# Antibody Fv variants against a Reelin domain-containing protein

The target is a Reelin domain-containing protein from Sistotremastrum.

Target sequence: MFSKIFITFIAAVAVTAQGIESGTLTQYTTIPSSFTCGDASGDGPVIAVSPDMLEEFGCGHTVTVFFGTGASATSATATIGQLDTGITSLGNIKGPIILFTALGATGPGPISVTWEP

Starting Fv, numbered sequentially along each chain: VH: QVQLQQSGPRLVRPSQTLSLTCAISGDSITTLLAGWSWIRQSPSRGLEWLGRTIWLGTFRNDYAVSVKSRITVNPDTSRNQFTLQLNSVTPEDTALYYCARTKKRRGSRGGAAFDYWGQGTLVTVSS VL: QSALTQPASVSGSPGQSITISCTGTSSDVGDRDYVNWYQQHPDKAPKVLLYEATKRASGVSSRFSGSKSGNTASLTISGLQAEDQADYHCSSALDRHTYVFGGGTKLTVL

Predicted structure:
């Protein structure tokens, strides 16, 4: 039974579903002077992802990031716009302090998150 | 406009190395997320993806299992081209060889399509 | 190695609709939007028709449409025309890094 899983992960499988990712969100140590994806990074919080995730989703892809569980869970949107070759776990991301604030968290992490494309 | 221009020999003897070149114009081999592939086509096997190189901060190569022990795809940034080397060829390697690009569209999900193709090079492997 | 199954041939008359199937597994078709479709006329390189199973490439007629159900992607050509006579190929990525093609389908317009 997957009703609780809707809160944490599992999108509809049969048509266009992408997997839900789990990992850590860490704050950028140094704000990039320019993002890898440039103008495609959008206006909101820009996250860094692994090479595999950048190839999977591409530049400018909007995701929803979830923090916490149960009634206290929060979410915020972010855009894939940065490549980080040091990220080896597929679900790990880096983000700006504004993403932490939107999730009701404090930097610098790591904090446990799930995110869906 | 992106164009892929192929060159290389049309006849190769068994046990030798097949070498083909794909020159890129209208794009760069170091374009982020652009993949540069070799694909071949024969009546018995249809289209068969062989391998690629892709720029993701460094070049990363991926090869089909069926040829992985014999294939190398080499990027050449100074000439804006990439090559196929297929070692120890047999008559089973006779095919029409294409180079092709994949590039993920902005805002898209899923795998990229092969949107630009070279003109094709018919390579015959025989003694 | 081909991981995707297509019918070897299909035929139709002008004005009819035809559908070409591309069947794989959950990992290459069912769970992901990696299926692409190509049209290939004789002596020419393939040309992309659809990407991400359902999206038309630039300049492709709305007569070409795609769908996916379970482990099968489908290409539908409506209002069949003589110039639609060609080979049609599907492709998918196996694991984000490698690609496979279907065996190809020859469409004959009668």
């Amino acid at each position: 039974m997957f009703s609780k899983i809707f809160i944490t992960f599992i999108a509809a499988v049969a048509v266009t579903a992408q997997g839900i990712e789990s990992g850590t969100l860490t704050q950028y140590t140094t704000i990039p002077s320019s993002f890898t994806c440039g103008d495609a990074s959008g206006d909101g919080p820009v996250i860094a992802v692994s090479p595999d995730m950048l190839e999977e989703f591409g530049c400018g892809h909007t995701v929803t990031v979830f923090f916490g569980t149960g009634a206290s869970a929060t979410s915020a949107t972010a855009t894939i716009g940065q490549l980080d070759t040091g990220i080896t776990s597929l679900g790990n991301i880096k983000g700006p302090i504004i993403l932490f604030t939107a999730l009701g968290a404090t930097g610098p992490g790591p904090i446990s998150v799930t995110w869906e494309p | 406009q992106v164009q892929l221009q192929q060159s290389g020999p049309r006849l190769v003897r068994p046990s030798q190395t097949l070498s083909l070149t794909c020159a890129i114009s209208g794009d760069s081999i170091t374009t982020l997320l652009a993949g540069w592939s070799w694909i071949r086509q024969s009546p018995s096997r249809g289209l068969e993806w062989l391998g690629r190189t892709i720029w993701l901060g460094t070049f990363r190569n991926d090869y089909a299992v069926s040829v992985k022990s014999r294939i190398t795809v080499n990027p050449d940034t100074s000439r804006n081209q990439f090559t196929l080397q297929l070692n120890s060829v047999t008559p089973e390697d006779t095919a029409l060889y294409y180079c092709a690009r994949t590039k993920k569209r902005r805002g898209s999900r899923g795998g990229a399509a092969f949107d630009y193709w070279g003109q094709g090079t018919l390579v015959t492997v025989s003694s | 190695q081909s991981a995707l199954t297509q019918p070897a041939s299909v035929s139709g008359s002008p004005g009819q609709s035809i559908t070409i199937s591309c069947t794989g597994t959950s990992s290459d078709v069912g769970d992901r939007d990696y299926v692409n479709w190509y049209q290939q006329h004789p002596d020419k390189a393939p040309k992309v028709l659809l990407y991400e199973a359902t999206k038309r490439a630039s300049g492709v007629s709305s007569r070409f449409s795609g769908s996916k159900s379970g482990n099968t992607a489908s290409l539908t050509i409506s209002g069949l025309q003589a110039e639609d006579q060609a080979d049609y190929h599907c492709s998918s990525a196996l694991d984000r890094h490698t690609y496979v093609f279907g065996g190809g389908t020859k469409l004959t317009v009668l």

All structures and effects are computed rather than measured, with each effect judged by comparing how a prediction model rates the interfaces.

## 1. Light Arg32Tyr

Light Arg32, in CDR-L1, has no stable contact with the target. With tyrosine there, predicted affinity is essentially unchanged. The ring finds no lasting partner either, and the starting design remains the running best.

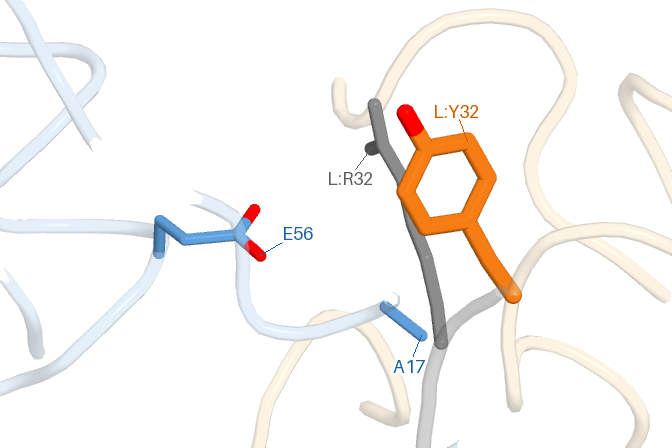
Light Arg32Tyr, with the old side chain in gray, the new one in orange, and target Ala17 and Glu56 in blue. In every panel, a dashed line is a polar contact in that particular model; the discussion ignores those that don't recur across predictions.

## 2. Heavy Arg52His

Heavy Arg52, in CDR-H2, forms a salt bridge with target Glu55. The histidine variant is less likely to bind, by the model, and is dropped. It cannot be placed reliably on the target, but a shorter, mostly neutral side chain would plausibly fail to keep the bridge.

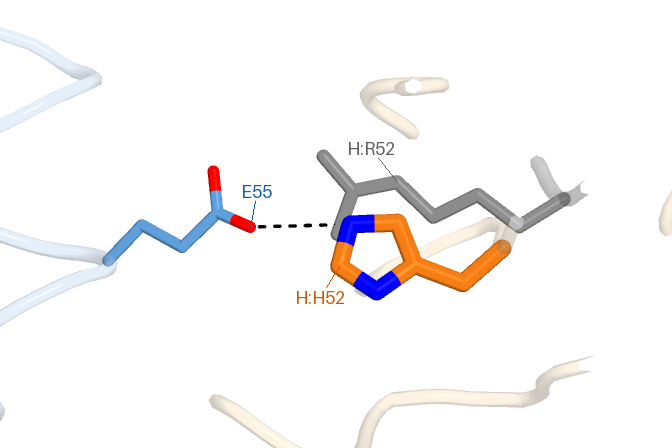
Heavy Arg52His with target Glu55.

## 3. Light Tyr99Trp

This edit enlarges a CDR-L3 aromatic residue that makes no consistent target contact. Predicted affinity stays about level. Tryptophan does not engage the target either, and the tyrosine is kept.

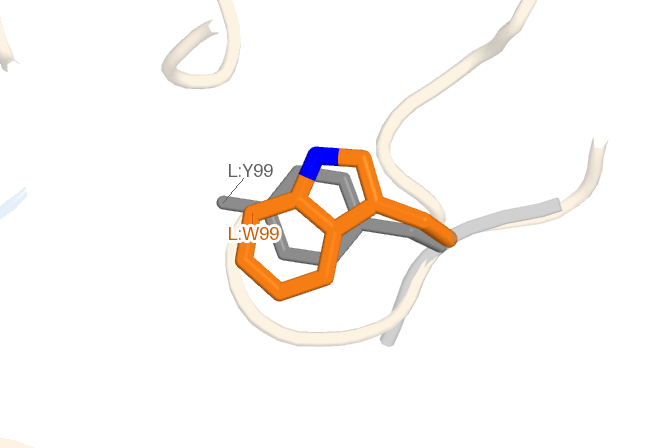
Light Tyr99Trp, with the old binder overlaid on the new pose and no target residue near enough to draw.

## 4. Heavy Leu56Phe + heavy Arg60Thr + light Arg96Lys

In CDR-H2, heavy Leu56 grazes target Pro51, Glu55, Leu83 and Thr85, while heavy Arg60 forms a salt bridge with target Asp52. Light Arg96, in CDR-L3, lies against target Met53 and pairs with target Glu56.

Predicted affinity decreases, and none of the edits is kept. The pose is too uncertain to assign contacts. Removing the positive charge opposite target Asp52 is one plausible cause, but the effects of the edits cannot be separated.

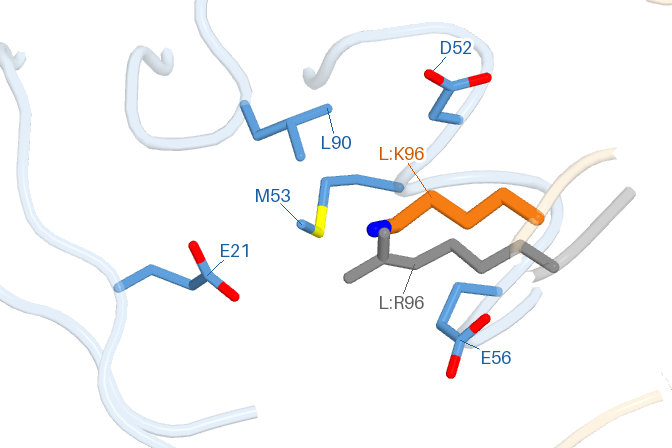
Light Arg96Lys with target Glu21, Asp52, Met53, Glu56 and Leu90.

## 5. Light Arg32Gln

Neutral glutamine replaces light Arg32, which lacks a steady partner in the running best. By the model, binding is about as likely as before. Glutamine also stays unengaged. Elsewhere, heavy Leu56 meets target Pro51 and light His97 hydrogen-bonds to target Glu55, without evident benefit. The starting design stands.

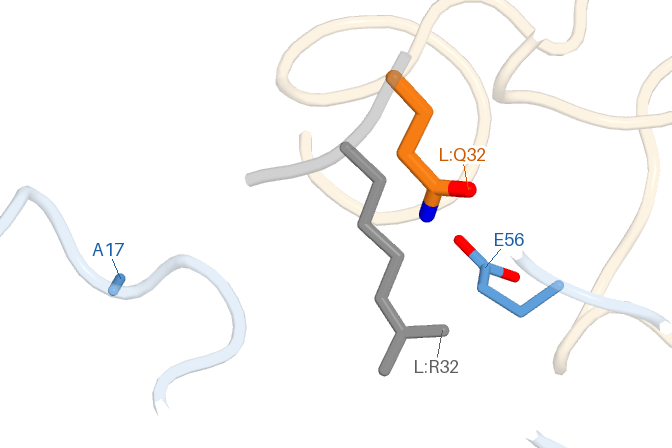
Light Arg32Gln with target Ala17 and Glu56.

## 6. Heavy Arg52Lys + heavy Ser108Gly

Heavy Arg52 pairs with target Glu55, and heavy Ser108, in CDR-H3, only brushes target Phe57 and His61. Predicted affinity increases, and this variant becomes the running best.

Lysine preserves the salt bridge, while glycine lightly touches target Glu56, Phe57 and His61. Heavy Arg60 gains contact with target Pro51, but heavy Leu33 loses target Glu55, and the like-charged heavy Asp62 now lies near that glutamate. These mixed changes do not clearly explain the gain, and neither edit can be credited alone.

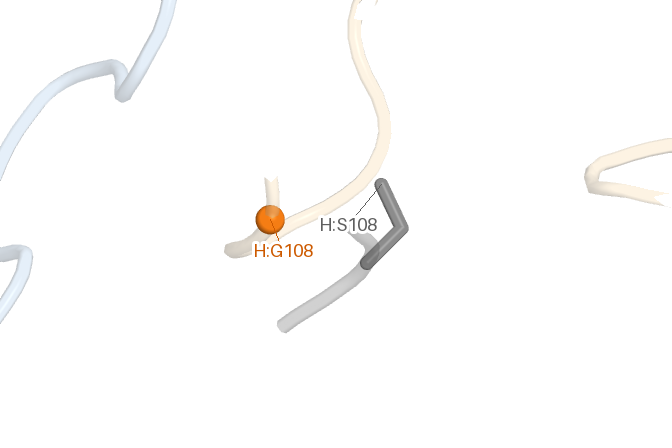
Heavy Ser108Gly, with the old binder overlaid on the new pose and no target residue near enough to draw.

## 7. Heavy Gly107Ala

Heavy Gly107, in CDR-H3, makes glancing contact with target Phe57 and His61. Adding a methyl group increases predicted affinity, and the edit is carried forward.

Alanine rests against target His61, and neighbouring heavy Gly108 gains a backbone-to-backbone hydrogen bond with target Phe57. The methyl probably fills a small space while steadying the loop in a shape suited to that bond.

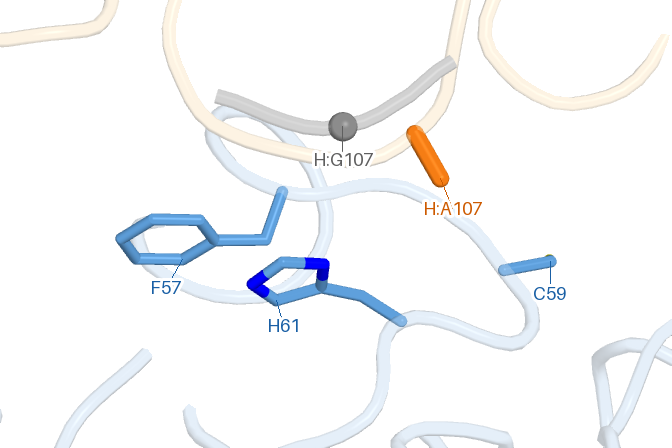
Heavy Gly107Ala with target Phe57, Cys59 and His61.

## 8. Heavy Lys52Arg + heavy Lys104Arg

Heavy Lys52 bridges to target Glu55. Heavy Lys104, in CDR-H3, hydrogen-bonds to the backbone of target Glu56 and lies along target Glu56, Phe57 and Gly58. The model rates the double variant less likely to bind, so both lysines stay.

Heavy Arg52 keeps the bridge, and heavy Arg104 bonds to the backbone of both target Glu55 and Glu56. Target Glu55 gains contacts with heavy Leu33 and light His97 but loses heavy Ile54. The bulkier arginines may disturb the local fit despite conserving charge and adding hydrogen bonds.

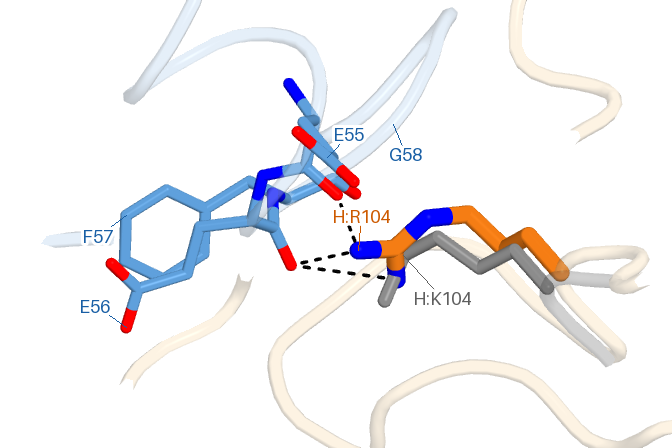
Heavy Lys104Arg with target Glu55, Glu56, Phe57 and Gly58.

## 9. Heavy Ala107Gly + heavy Gly108Arg

Heavy Ala107 sits against target His61, and heavy Gly108 makes the backbone bond to target Phe57. Replacing both decreases predicted affinity, and the running best is unchanged. Neither new residue holds a target contact, which suggests that this stretch of CDR-H3 has lost its close fit.

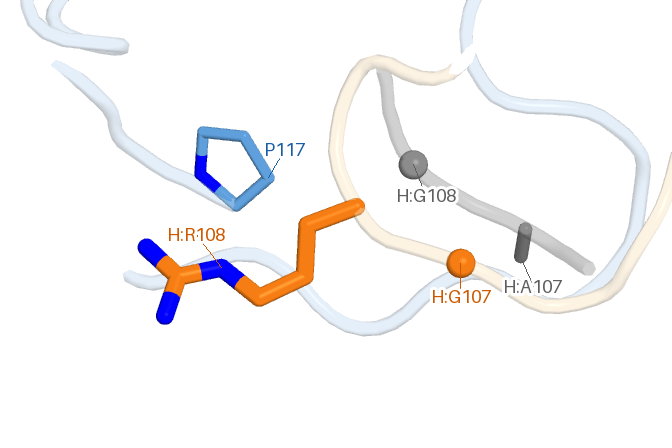
Heavy Ala107Gly + heavy Gly108Arg with target Pro117, the old binder overlaid on the new pose.

## 10. Heavy Gly108Arg

Here heavy Gly108, the backbone partner of target Phe57, is replaced while heavy Ala107 remains. Predicted affinity decreases sharply, and the edit is rejected.

Arginine reaches the backbone of target Pro117, but the bond to target Phe57 disappears. Heavy Ala107 also loses target His61, and heavy Lys104 loses target Gly58. A large side chain probably does not fit this loop conformation. The milder loss in variant 9 may mean that glycine at heavy position 107 relieves some strain.

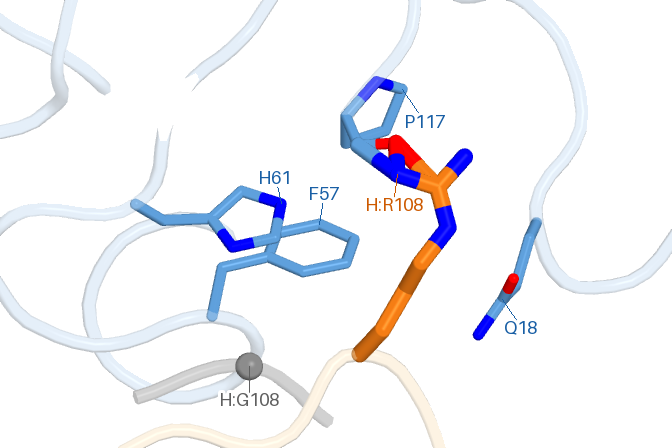
Heavy Gly108Arg with target Gln18, Phe57, His61 and Pro117.

## 11. Light Asp31Tyr + light Arg32Leu + light His97Arg

In CDR-L1, light Asp31 skims target Gln18, and light Arg32 by now forms a salt bridge with target Glu56. Light His97, in CDR-L3, hydrogen-bonds to target Asp52. The variant is more likely to bind, by the model, and all three edits enter the running best.

The pose shifts. Light Arg97 forms a salt bridge with target Asp52, light Tyr31 rests on target Phe9, and light Leu32 has no lasting partner. The new charge pair and aromatic contact may outweigh the lost bridge, although the individual contributions are unknown.

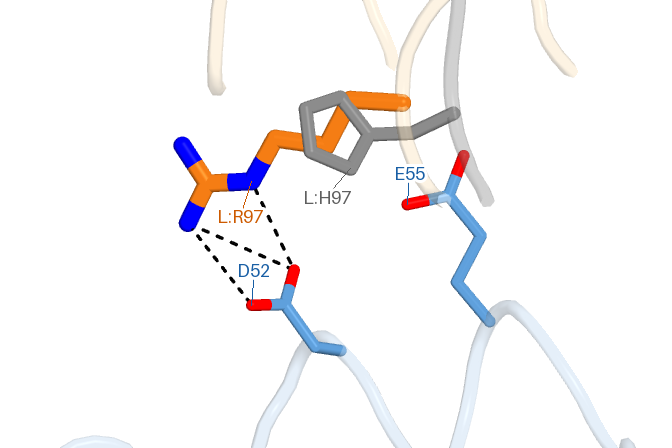
Light His97Arg with target Asp52 and Glu55, the old binder overlaid on the new pose.

## 12. Heavy Leu33Asn + light Asp28His

Heavy Leu33, in CDR-H1, lies against target Leu54 and Glu55. Light Asp28, in CDR-L1, has marginal contact with target Val13 and Ala17. Together the edits increase predicted affinity, and both are retained.

In a shifted pose, heavy Asn33 hydrogen-bonds to the backbone of target Leu54 and Glu55, while light His28 makes no stable contact. Heavy Leu32 gains packing with target Leu54, and heavy Leu56 with target Glu55. An amide can satisfy exposed backbone groups as leucine cannot, which may explain the gain, though the light-chain edit could also contribute.

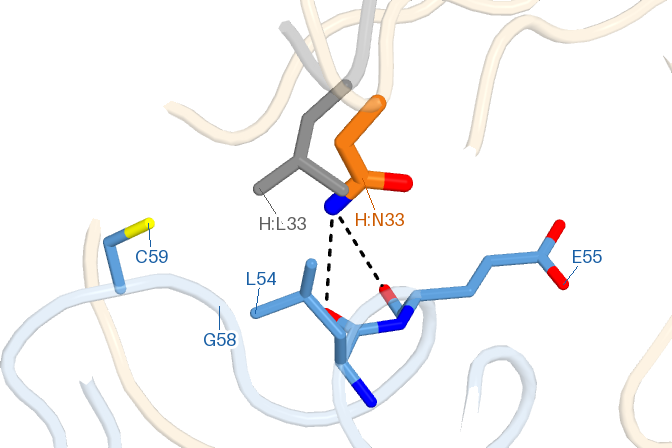
Heavy Leu33Asn with target Leu54, Glu55, Gly58 and Cys59.

## 13. Heavy Lys52Tyr + heavy Arg60Asn

Heavy Lys52 forms a salt bridge with target Glu55, and heavy Arg60 now bridges both target Asp52 and Glu55. By the model, this variant is far less likely to bind, and it is discarded.

Both new residues hydrogen-bond to target Glu55, but the salt bridges are gone. The pose moves, and heavy Leu32 and Asn33 exchange contacts with target Leu54 for ones with target Cys59. Neutral donors appear to be poor substitutes for positive charges beside this acidic helix.

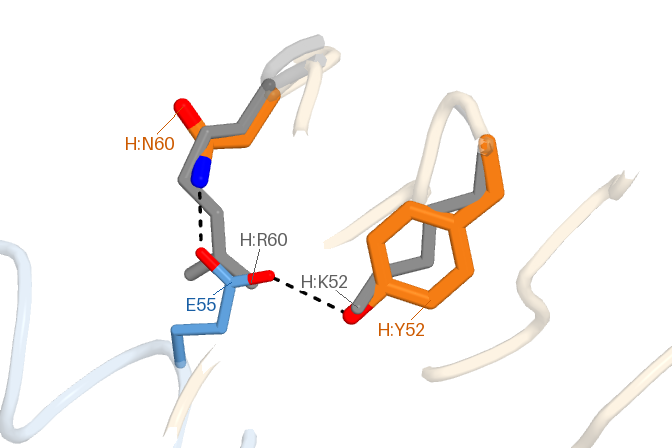
Heavy Lys52Tyr + heavy Arg60Asn with target Glu55, the old binder overlaid on the new pose.

## 14. Heavy Leu32Met + heavy Arg60Lys

Heavy Leu32, in CDR-H1, contacts target Thr36 and Leu54, while heavy Arg60 pairs with target Asp52 and Glu55. A large decrease in predicted affinity follows, and neither edit is kept.

Lysine retains both salt bridges, and methionine touches target Thr36 and Cys59 but not Leu54. Light Tyr34 also loses its hydrogen bond and packing with target Glu56. Preserving charge and hydrophobicity seems insufficient here, perhaps because side-chain shape helps position the rest of the interface.

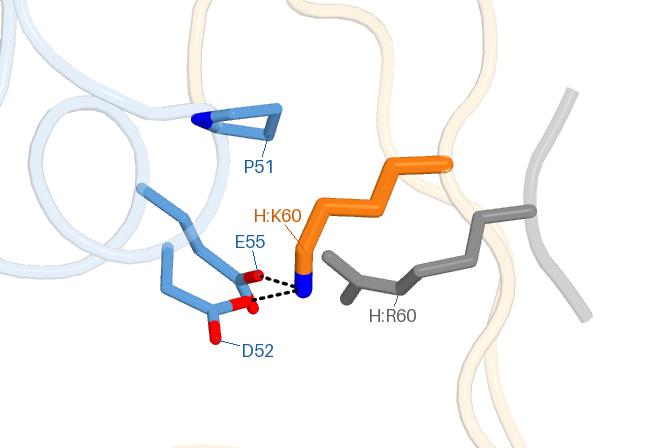
Heavy Arg60Lys with target Pro51, Asp52 and Glu55.

## 15. Heavy Gly108Val + light Tyr34Asn

Heavy Gly108 bonds to the backbone of target Phe57. Light Tyr34, in CDR-L1, leans on target Glu56 and hydrogen-bonds to it. Predicted affinity decreases steeply, leaving the running best in place.

Valine only grazes target Glu56 and Phe57, light Asn34 holds no contact, and heavy Asn33 loses its grip on target Glu55. Branched valine may distort the loop, and asparagine is probably too short to stand in for tyrosine. Either or both could account for the loss.

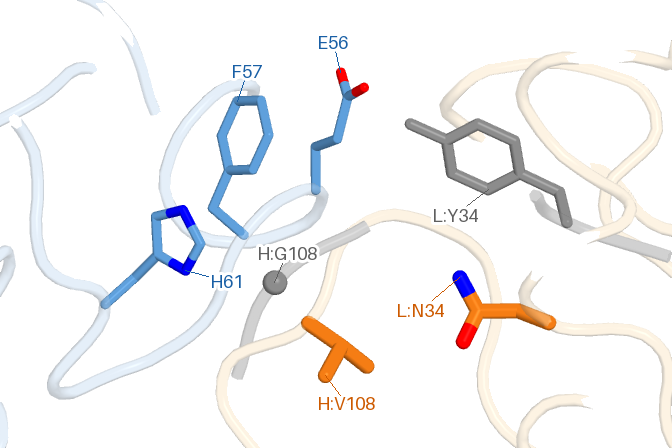
Heavy Gly108Val + light Tyr34Asn with target Glu56, Phe57 and His61.

## Final design

Variant 12 is the overall best, carrying heavy Leu33Asn + Arg52Lys + Gly107Ala + Ser108Gly and light Asp28His + Asp31Tyr + Arg32Leu + His97Arg. Its predicted affinity is far higher than that of the starting design, and its interface is modelled with confidence.

Final sequence: VH: QVQLQQSGPRLVRPSQTLSLTCAISGDSITTLNAGWSWIRQSPSRGLEWLGKTIWLGTFRNDYAVSVKSRITVNPDTSRNQFTLQLNSVTPEDTALYYCARTKKRRAGRGGAAFDYWGQGTLVTVSS VL: QSALTQPASVSGSPGQSITISCTGTSSHVGYLDYVNWYQQHPDKAPKVLLYEATKRASGVSSRFSGSKSGNTASLTISGLQAEDQADYHCSSALDRRTYVFGGGTKLTVL

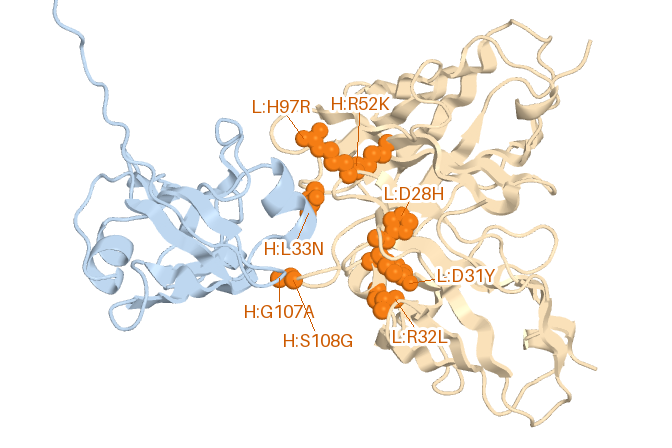
The final complex, with the target in pale blue, the binder in pale orange and side chains that differ from the start as orange spheres.

## What the predictions favor

The predictions favor positive side chains around the target's acidic helix. Heavy Lys52 and Arg60 meet target Glu55, heavy Arg60 and light Arg97 meet target Asp52, and heavy Arg109 and light Arg96 meet target Glu56. Light Tyr34 adds a ring and a hydroxyl against that last glutamate.

They also favor close contact with the target backbone, through an amide at heavy position 33, lysine at heavy 104 and glycine at heavy 108. Nonpolar packing completes the fit, with the small heavy Ala107 on target His61 and heavy Leu32 on target Thr36 and Leu54.

The clearest things to avoid are bulk at heavy 108 and loss of positive charge in CDR-H2. Shortening light Tyr34 and making seemingly conservative swaps at heavy 32, 60 or 104 also look unfavorable, although that evidence comes only from combined edits.